A nanobody against a Gemmatimonadota GDP-mannose pyrophosphatase

The chemical problem at this site was a mixed surface: leucines and prolines lay among acidic side chains, an arginine and exposed backbone. A binder had to cover nonpolar groups without leaving the neighboring polar ones buried and unpaired. The target was a GDP-mannose pyrophosphatase from Gemmatimonadota, possibly a single domain of it, and the binder was a nanobody. Every structure and outcome here was computed by a prediction model, and none was measured.

Target sequence: MIRHSGAAAVLPVLSGEDSPDPQILLVHQYRYATGGYIYEVPAGRPDSPGEDWEVCARRELEEETGLRAGRLRYLTAIYTTPGFTDERIHLFLATDLTPGATSRDTDEFMELEPMPISRALAMIRDGEISDAKTICTLLYVAVFVFGR

Starting nanobody: EVQLQASGGGFVQPGGSLRLSCAASGYTSSRYMIGWFRQAPGKEREFVSAISLRSDSDTYYADSVKGRFTISRDNSKNTVYLQMNSLRAEDTATYYCAPALLSLRGEFIPLKNYWGQGTQVTVSS

The two are predicted to dock like this:
């Protein structure tokens, strides 16, 4: 078993969190291991041992999207591959998004993709979204937060 | 507080012109476009025009304004302009500017928390 520090993942909600079909934000990112671009929620590892998971989530959201969460909600934690590693990913929902002071400039390996959650769910069904943490976060939020 | 401040509205006769300004001070990300949106009383906000903050400065227009409105930005990249010509009564609305993203489906999605007060454009004889 490989010991792992874990990660935080954040689903940003751009608008309509009280509507039947809120707008969410995914990143479309190149991953060498997959040989192409995949759709993911913003995510990353702590910068230092002991960084709080909420702090990590807010930082990764801002670094990848240029947005700050006005409200950040802890959802759950998942194991990635417990037969191989103890890595856990802590899942968050971010609402009341505002501009951040820090942002990456143009990144040829990452693009931002807004969509209604209904489209994201259809993409899961059709195999267009295949990243585990992203599927778990979208389904969790769709069922337990948005009541779909 | 970072909001994009829209200005330059006013009263104009049909066929007239106005130039709106969007002051984007404190906003520096090139990942987002700057978009113009408008809302008439009792109607939903609708997309008007957008301009990329990347070096290409690509521009986009709603079909209803294409050929009449021109979006531009200055070289400082802190101000975006909307030149509105050949104005019609249906252009009457409050105009807002905001950062926006273009989805793969061709929709312009504004960041709603950037909305300022907007600027009123009234076209009437």
């Amino acid at each position: 078993m490989i010991r792992h520090s874990g990660a935080a993942a954040v689903l940003p909600v751009l608008s309509g969190e009280d509507s039947p079909d809120p707008q969410i934000l995914l990143v479309h990112q190149y991953r060498y291991a997959t040989g192409g671009y995949i759709y993911e929620v913003p995510a990353g590892r702590p910068d230092s041992p002991g960084e709080d998971w909420e702090v990590c989530a807010r930082r990764e959201l801002e670094e990848e999207t240029g947005l700050r969460a006005g409200r950040l909600r802890y959802l759950t934690a998942i194991y990635t591959t417990p037969g191989f590693t103890d890595e856990r990913i802590h899942l968050f929902l971010a609402t009341d998004l505002t501009p951040g002071a820090t942002s990456r400039d143009t990144d040829e390996f990452m693009e931002l993709e807004p969509m209604p959650i209904s489209r994201a769910l259809a993409m899961i069904r059709d195999g267009e979204i295949s990243d585990a943490k992203t599927i778990c976060t979208l389904l969790y939020v769709a069922v337990f937060v948005f009541g779909r | 507080e970072v909001q994009l401040q829209a200005s330059g509205g006013g009263f104009v006769q049909p066929g007239g012109s106005l130039r709106l300004s969007c002051a984007a001070s404190g906003y520096t990300s090139s990942r987002y476009m700057i978009g113009w949106f408008r809302q008439a009383p009792g109607k939903e906000r609708e997309f008007v025009s957008a301009i990329s903050l990347r070096s290409d400065s690509d521009t986009y227009y709603a079909d209803s304004v294409k050929g009449r409105f021109t979006i531009s930005r200055d070289n400082s990249k802190n101000t975006v302009y909307l030149q509105m010509n050949s104005l019609r009564a249906e252009d009457t609305a409050t105009y807002y500017c905001a950062p926006a993203l273009l989805s793969l489906r061709g929709e312009f999605i504004p960041l709603k928390n950037y909305w300022g007060q907007g600027t009123q454009v009234t076209v009437s004889s």

Numbering runs sequentially along each chain, with no antibody scheme. Target residues are always marked as such, and all others belong to the nanobody. Each step was made on, and compared with, the working design, meaning the best one up to that point.

The first step was R54N/S103G/L104G. R54 in CDR2 had formed a salt bridge with target E111. In CDR3, S103 had grazed target E113 and P114, while L104 had rested on target E113 and shared a backbone hydrogen bond with it. The predicted effect was negative. G104 kept the hydrogen bond, but the leucine packing and the R54 bridge were gone, and a new bridge from E107 to target R119 apparently did not compensate. Adjacent glycines may also have loosened the loop.

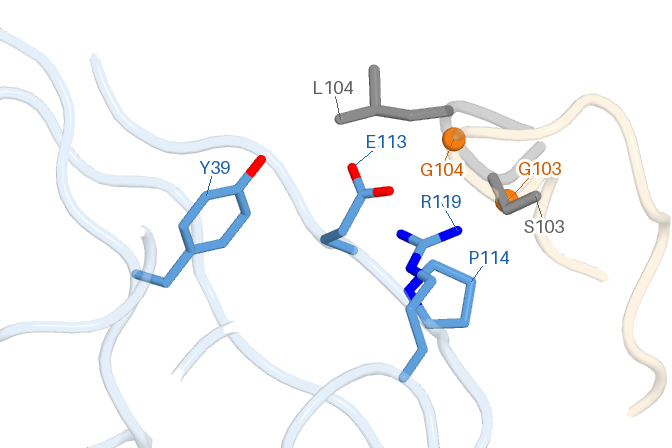
L104G and S103G near target E113, P114 and R119, with old side chains gray, new ones orange and target residues blue. In every panel, a dashed line is a polar contact in that particular model; only those that persist from model to model count as bonds in the text.

Next came R31K/I109V/K112D. R31 in CDR1 had hydrogen-bonded to the backbone of target E64 and R104 and touched target L112. In CDR3, I109 had lain against target Q23 and P114, and K112 had touched target S15 and paired with target E17. Predicted affinity rose, and this became the working design. K31 met target T65 and L112, V109 kept the isoleucine's partners, and D112 traded the salt bridge for a main-chain hydrogen bond with target L14. L111 also reached target P99, and E107 paired with target R119. Shorter side chains may have let the loops settle closer, though no single substitution could be credited.

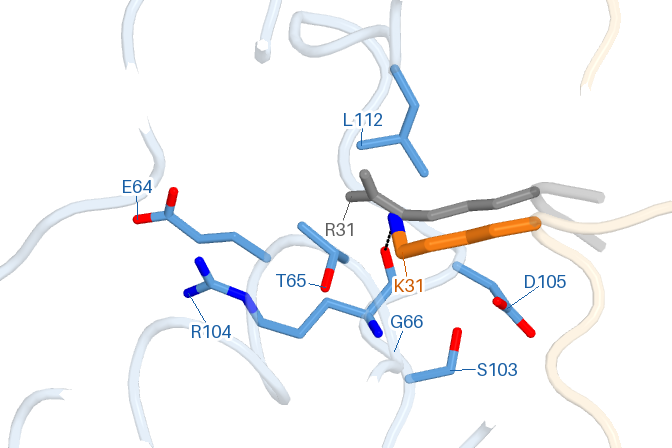
R31K beside target E64, T65, R104 and L112.

In Y32F/L102G/L104S, the CDR1 tyrosine had hydrogen-bonded to the backbone of target T65 and touched target L67 and L112. L102 had lacked a steady partner, and L104 still lay on target E113. The calculation favored the set, which was carried forward. F32 rested on target G66, L67 and P99, and G102 skimmed the surface. S104 kept the backbone bond to target E113 and added another hydrogen bond to it. A hydroxyl plausibly suited that acidic neighbor better than a leucine had.

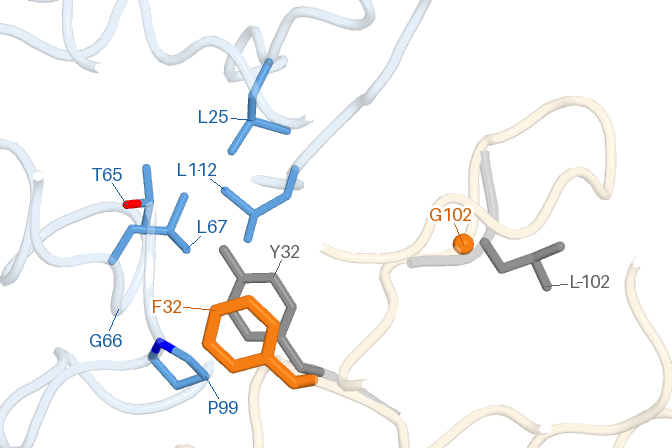
Y32F and L102G with target T65, G66, L67, P99 and L112.

L101F changed a single CDR3 residue, which had been touching target L14, L25 and P114. It came out ahead in the prediction and joined the working design. The phenylalanine kept those partners and extended to target L67 and L112, suggesting that the ring filled a hydrophobic hollow more completely. Nearby, V2 gained a main-chain bond to target P99, and S29 and K31 reached target G66, although both gave up hydrogen bonds elsewhere.

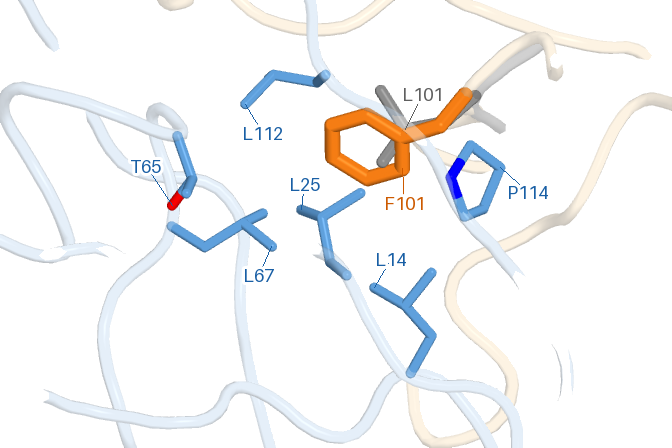
L101F among target L14, L25, L67, L112 and P114.

S30K/R54H/F101M replaced that ring, a CDR1 serine that had brushed target T102 and D105, and an arginine that by now had no steady partner. Predicted affinity fell sharply. Neither K30 nor H54 engaged the target, and M101 lost target L14 and L67. The likeliest cause was that a slender, flexible methionine covered less of the hollow.

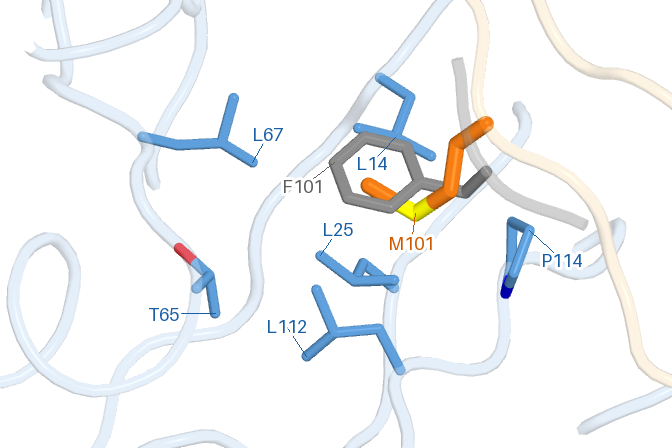
F101M among target L14, L25, L67, L112 and P114.

Before Y27L/K31L/V109Q, Y27 in CDR1 had only skimmed target G100, A101 and T102. K31 had stretched along target E64, T65 and G66, and V109 had touched target Q23 and P114. The calculation disfavored the combination. L27 found target P99 and Q109 added target L14, but L31 kept only target T65, and the V2 main-chain bond disappeared. Losing a long, positive side chain beside a glutamate may have contributed.

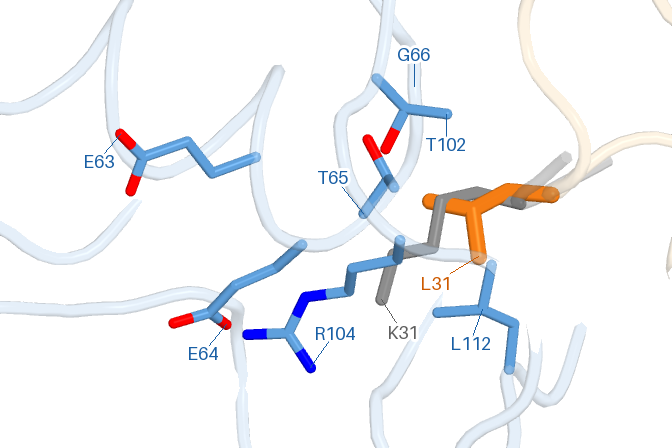
K31L near target E63, E64, T65 and G66.

S103N/P110Y/Y114F altered CDR3, where S103 had sat on target P114, P110 had grazed target L14, and Y114 had covered target P99. This was predicted to be harmful. Each replacement kept the same partner, so the contacts did not explain the result.

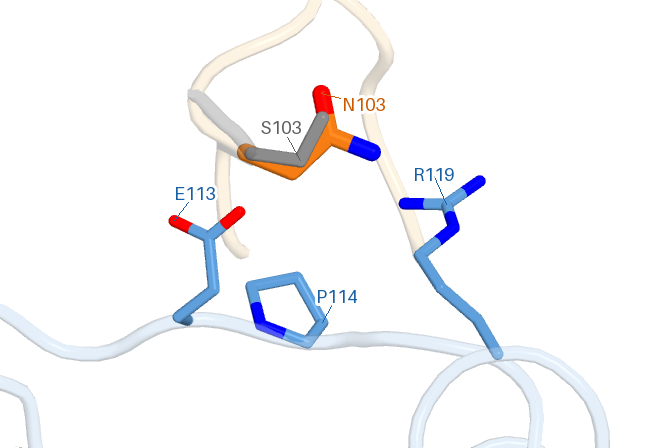
S103N near target E113, P114 and R119.

G102L/S103V/R105D followed. G102 had lightly touched target L112, E113 and P114, S103 had rested on that proline, and R105 had lain against target R119 despite their like charges. The variant came out behind in the prediction. D105 formed no salt bridge, V103 barely reached target P114, and S104 lost its backbone bond to target E113. Added bulk may have pushed this stretch of loop off the surface.

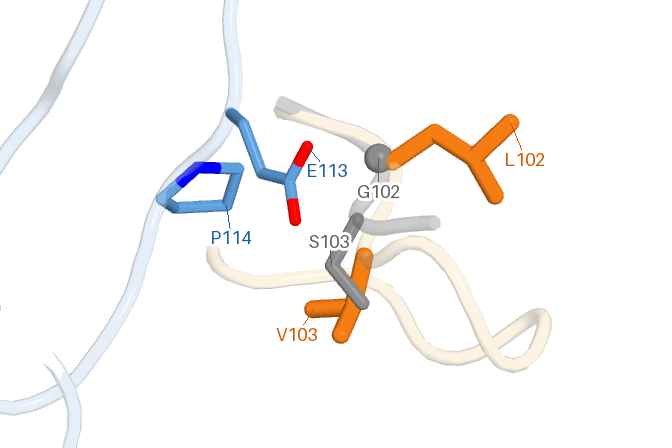
G102L and S103V beside target E113 and P114.

P99W/G102W/S103V again replaced the lightly touching G102 and S103, the neighbor of target P114, along with the nanobody's own P99, which had lain against target P99. The predicted effect was strongly negative. W99 still met that proline, but W102 and V103 only grazed target P114. The V2 main-chain bond and the contacts of S29 and K31 with target G66 vanished, as though the large rings had shifted the nanobody's seating.

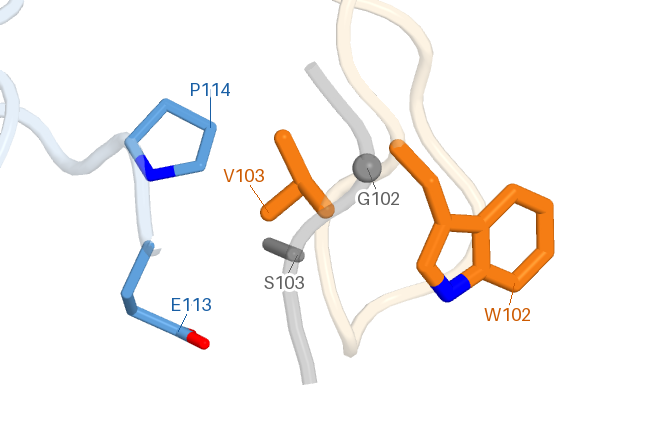
S103V and G102W beside target E113 and P114.

R54Y/F101Y/R105E changed the unengaged R54, the phenylalanine in the hydrophobic hollow, and the arginine against target R119. The calculation heavily disfavored it. Y54 remained unengaged, and E105 hardly touched target E113 or R119. Y101 kept the phenylalanine's partners and hydrogen-bonded to the backbone of target T65, yet F32 lost target L67 and V2 its main-chain bond. Fitting the hydroxyl may have displaced these neighbors, although its effect was not isolated.

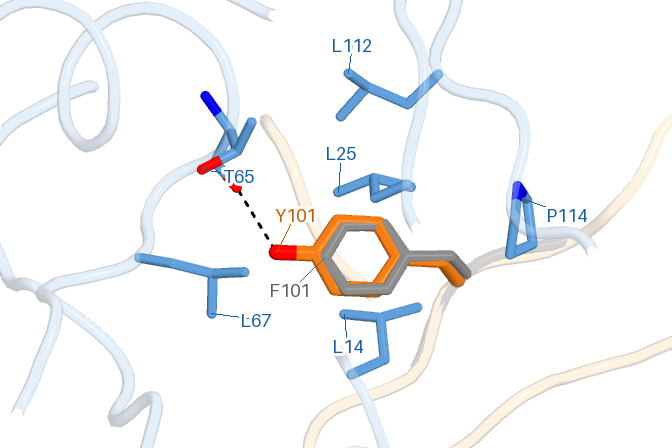
F101Y with target L14, L25, T65, L67, L112 and P114.

F101G, made alone, removed the ring that had spanned target L14, L25, L67, L112 and P114. Predicted affinity dropped steeply. The glycine barely reached target P114, and scattered new contacts, including a hydrogen bond from R54 to the backbone of target M110, did not make up the loss. This was direct support for the inference that the interface depended on filling the hollow.

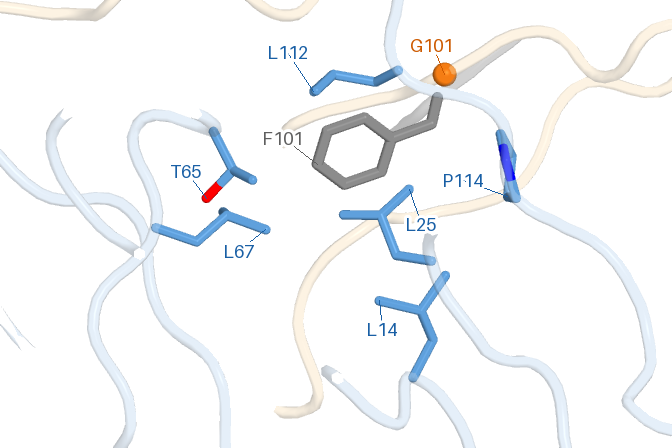
F101G among target L14, L25, L67, L112 and P114.

R105S took away the positive side chain that had rested on target R119. It was predicted to be harmless, but offered no clear gain and was not kept. S105 had no steady partner. Perhaps the lost packing and the relieved repulsion canceled, or neither had mattered much.

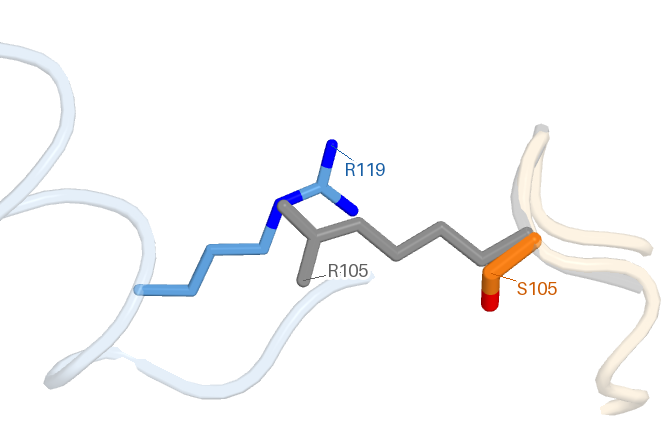
R105S near target R119.

In Y27I/R54P/V109T, the tyrosine had skimmed target G100 to T102, the arginine had been free of the target, and the valine had touched target Q23 and P114. The design came out behind in the prediction. I27 reached target P99, P54 stayed unengaged, and T109 added target L14, while the V2 main-chain bond and the S29 contact with target G66 were lost. Threonine has nearly the shape of valine, so any cost at that position may have come from its polarity.

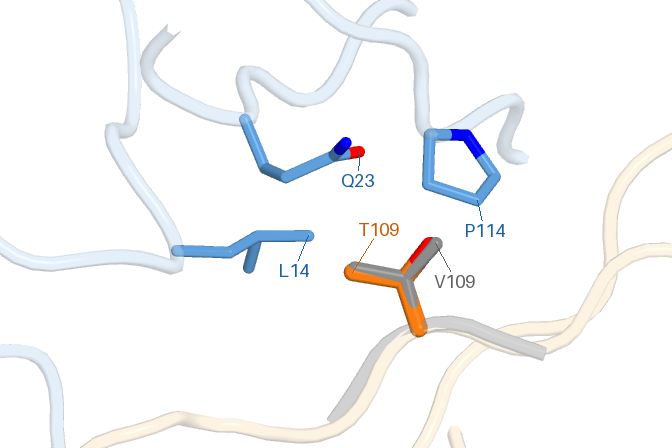
V109T with target L14, Q23 and P114.

V109Q was then made on its own, replacing the valine against target Q23 and P114. The predicted effect was negative. Glutamine kept both partners without adding a hydrogen bond, and the same V2 and S29 contacts disappeared. Together with the threonine variant, this suggested a preference for a compact nonpolar side chain here.

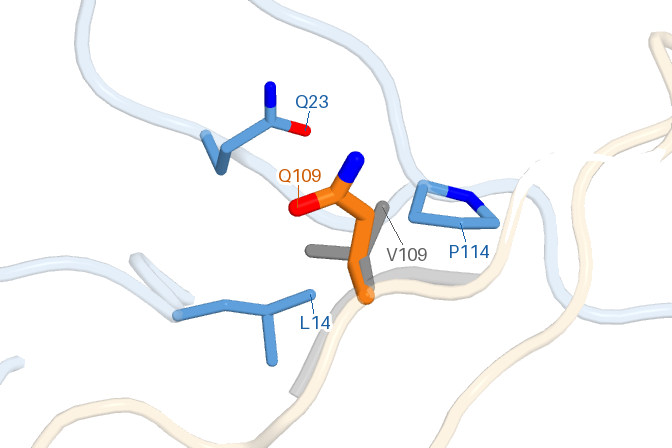
V109Q with target L14, Q23 and P114.

S29M/K31R/R105I replaced a serine that had touched target G66 and shared a main-chain bond with target G100, the lysine along target E64 to G66, and the arginine on target R119. Predicted affinity fell. R31 hydrogen-bonded to the backbone of target E64 and M110, but M29 only brushed target S103 and I105 only brushed target R119. The V2 main-chain bond also went, so larger CDR1 residues may have pried this edge of the interface apart.

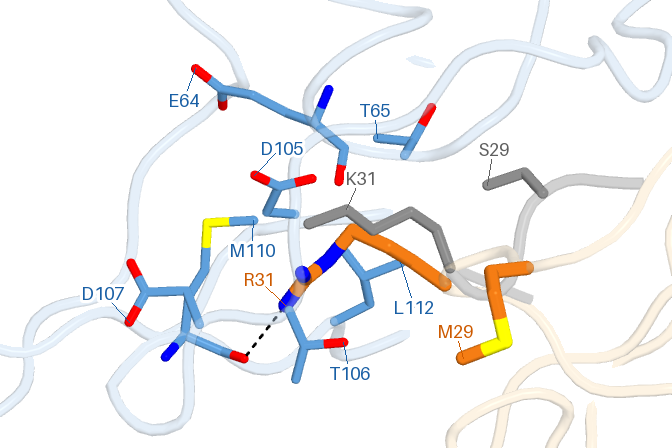
K31R and S29M with target E64, T65, D105 and M110.

G102A added a methyl group where glycine had skimmed target L112, E113 and P114. The prediction was essentially unchanged, and glycine was retained. Alanine made the same light contacts, although V2 lost its packing on target P99. There seemed to be room for a methyl, but little for it to gain.

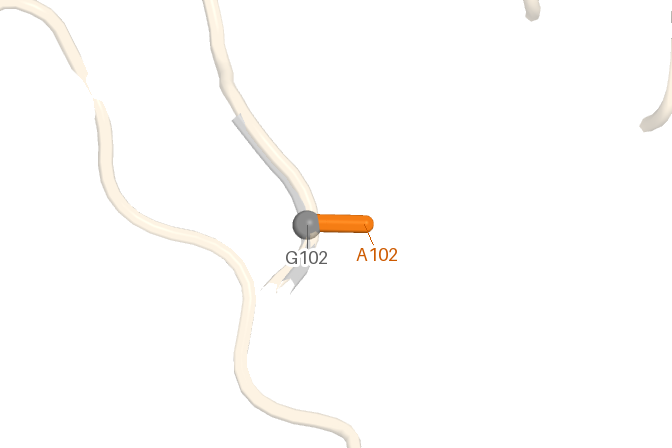
G102A, with no target residue close enough to be drawn.

S103F, another single substitution, replaced the serine on target P114. It was predicted to be very harmful. The ring lost that proline and only grazed target E113, while S104 lost its hydrogen bonds to target E113 and R105 left target R119. The position probably had no room for such bulk, so the neighboring loop was forced away.

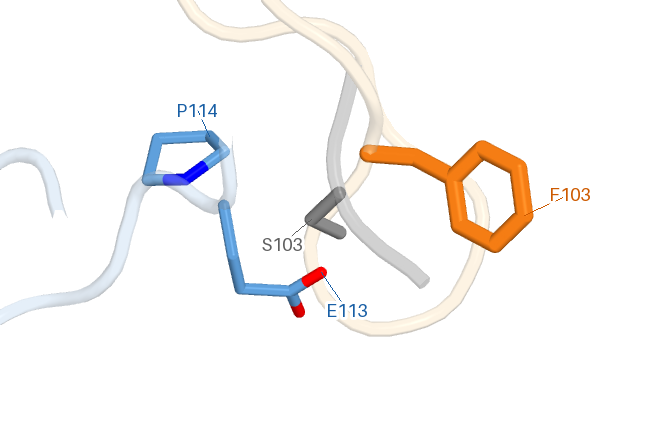
S103F beside target E113 and P114.

M33A/D56S/N113S changed M33 in CDR1 and D56 in CDR2, neither in steady contact, and N113 in CDR3, which had brushed target L14, S15, G16 and D96. The calculation disfavored the set. S113 hydrogen-bonded to the backbone of target L97, but the V2 main-chain bond and the S29 contact with target G66 were lost. M33 may have supported the loops from within, though the contacts left the cause open.

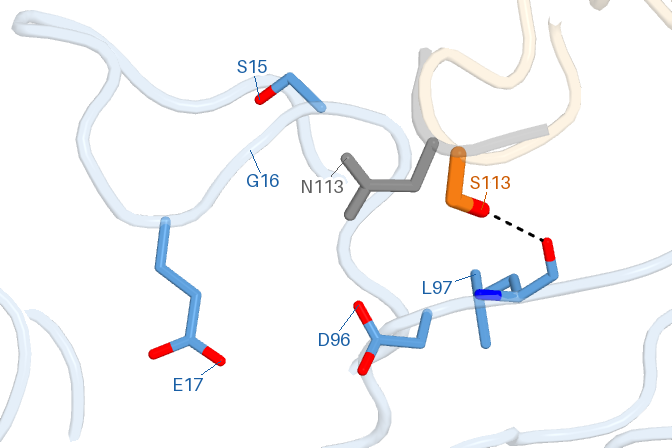
N113S near target S15, G16, D96 and L97.

The best design overall was the one reached with L101F, carrying R31K/Y32F/L101F/L102G/L104S/I109V/K112D. It came out far ahead of the starting nanobody in the prediction, with a confidently modelled interface.

Final nanobody: EVQLQASGGGFVQPGGSLRLSCAASGYTSSKFMIGWFRQAPGKEREFVSAISLRSDSDTYYADSVKGRFTISRDNSKNTVYLQMNSLRAEDTATYYCAPAFGSSRGEFVPLDNYWGQGTQVTVSS

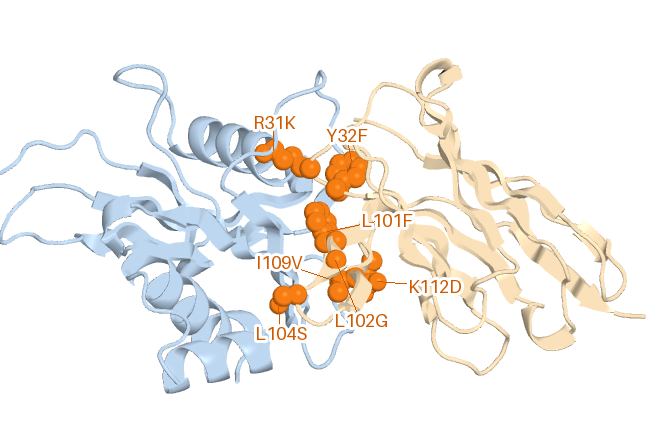
The whole final complex, with the target pale blue, the nanobody pale orange and side chains that differ from the start as orange spheres.

Above all, the predictions favored phenylalanine at nanobody position 101, in the hollow formed by target L14, L25, L67, L112 and P114. Leucine and glycine did less well there, as did combinations containing methionine or tyrosine. Around it, the favored design placed F32 on target L67 and P99, a compact nonpolar V109 on target Q23 and P114, and L111 on target L14, L97 and T98. Small residues suited positions 102 to 104: glycine or alanine, then serine against target P114, then a serine hydrogen-bonded to target E113. The rim was held by K31 along target E64 to G66 and by main-chain bonds from V2, S29 and D112, though these roles were not tested singly.

The predictions argued against emptying the hollow, adding bulk at 103 or placing a polar residue at 109. Acidic residues at 105 formed no salt bridge with target R119, and added hydrogen bonds did not rescue designs that had lost their close fit elsewhere.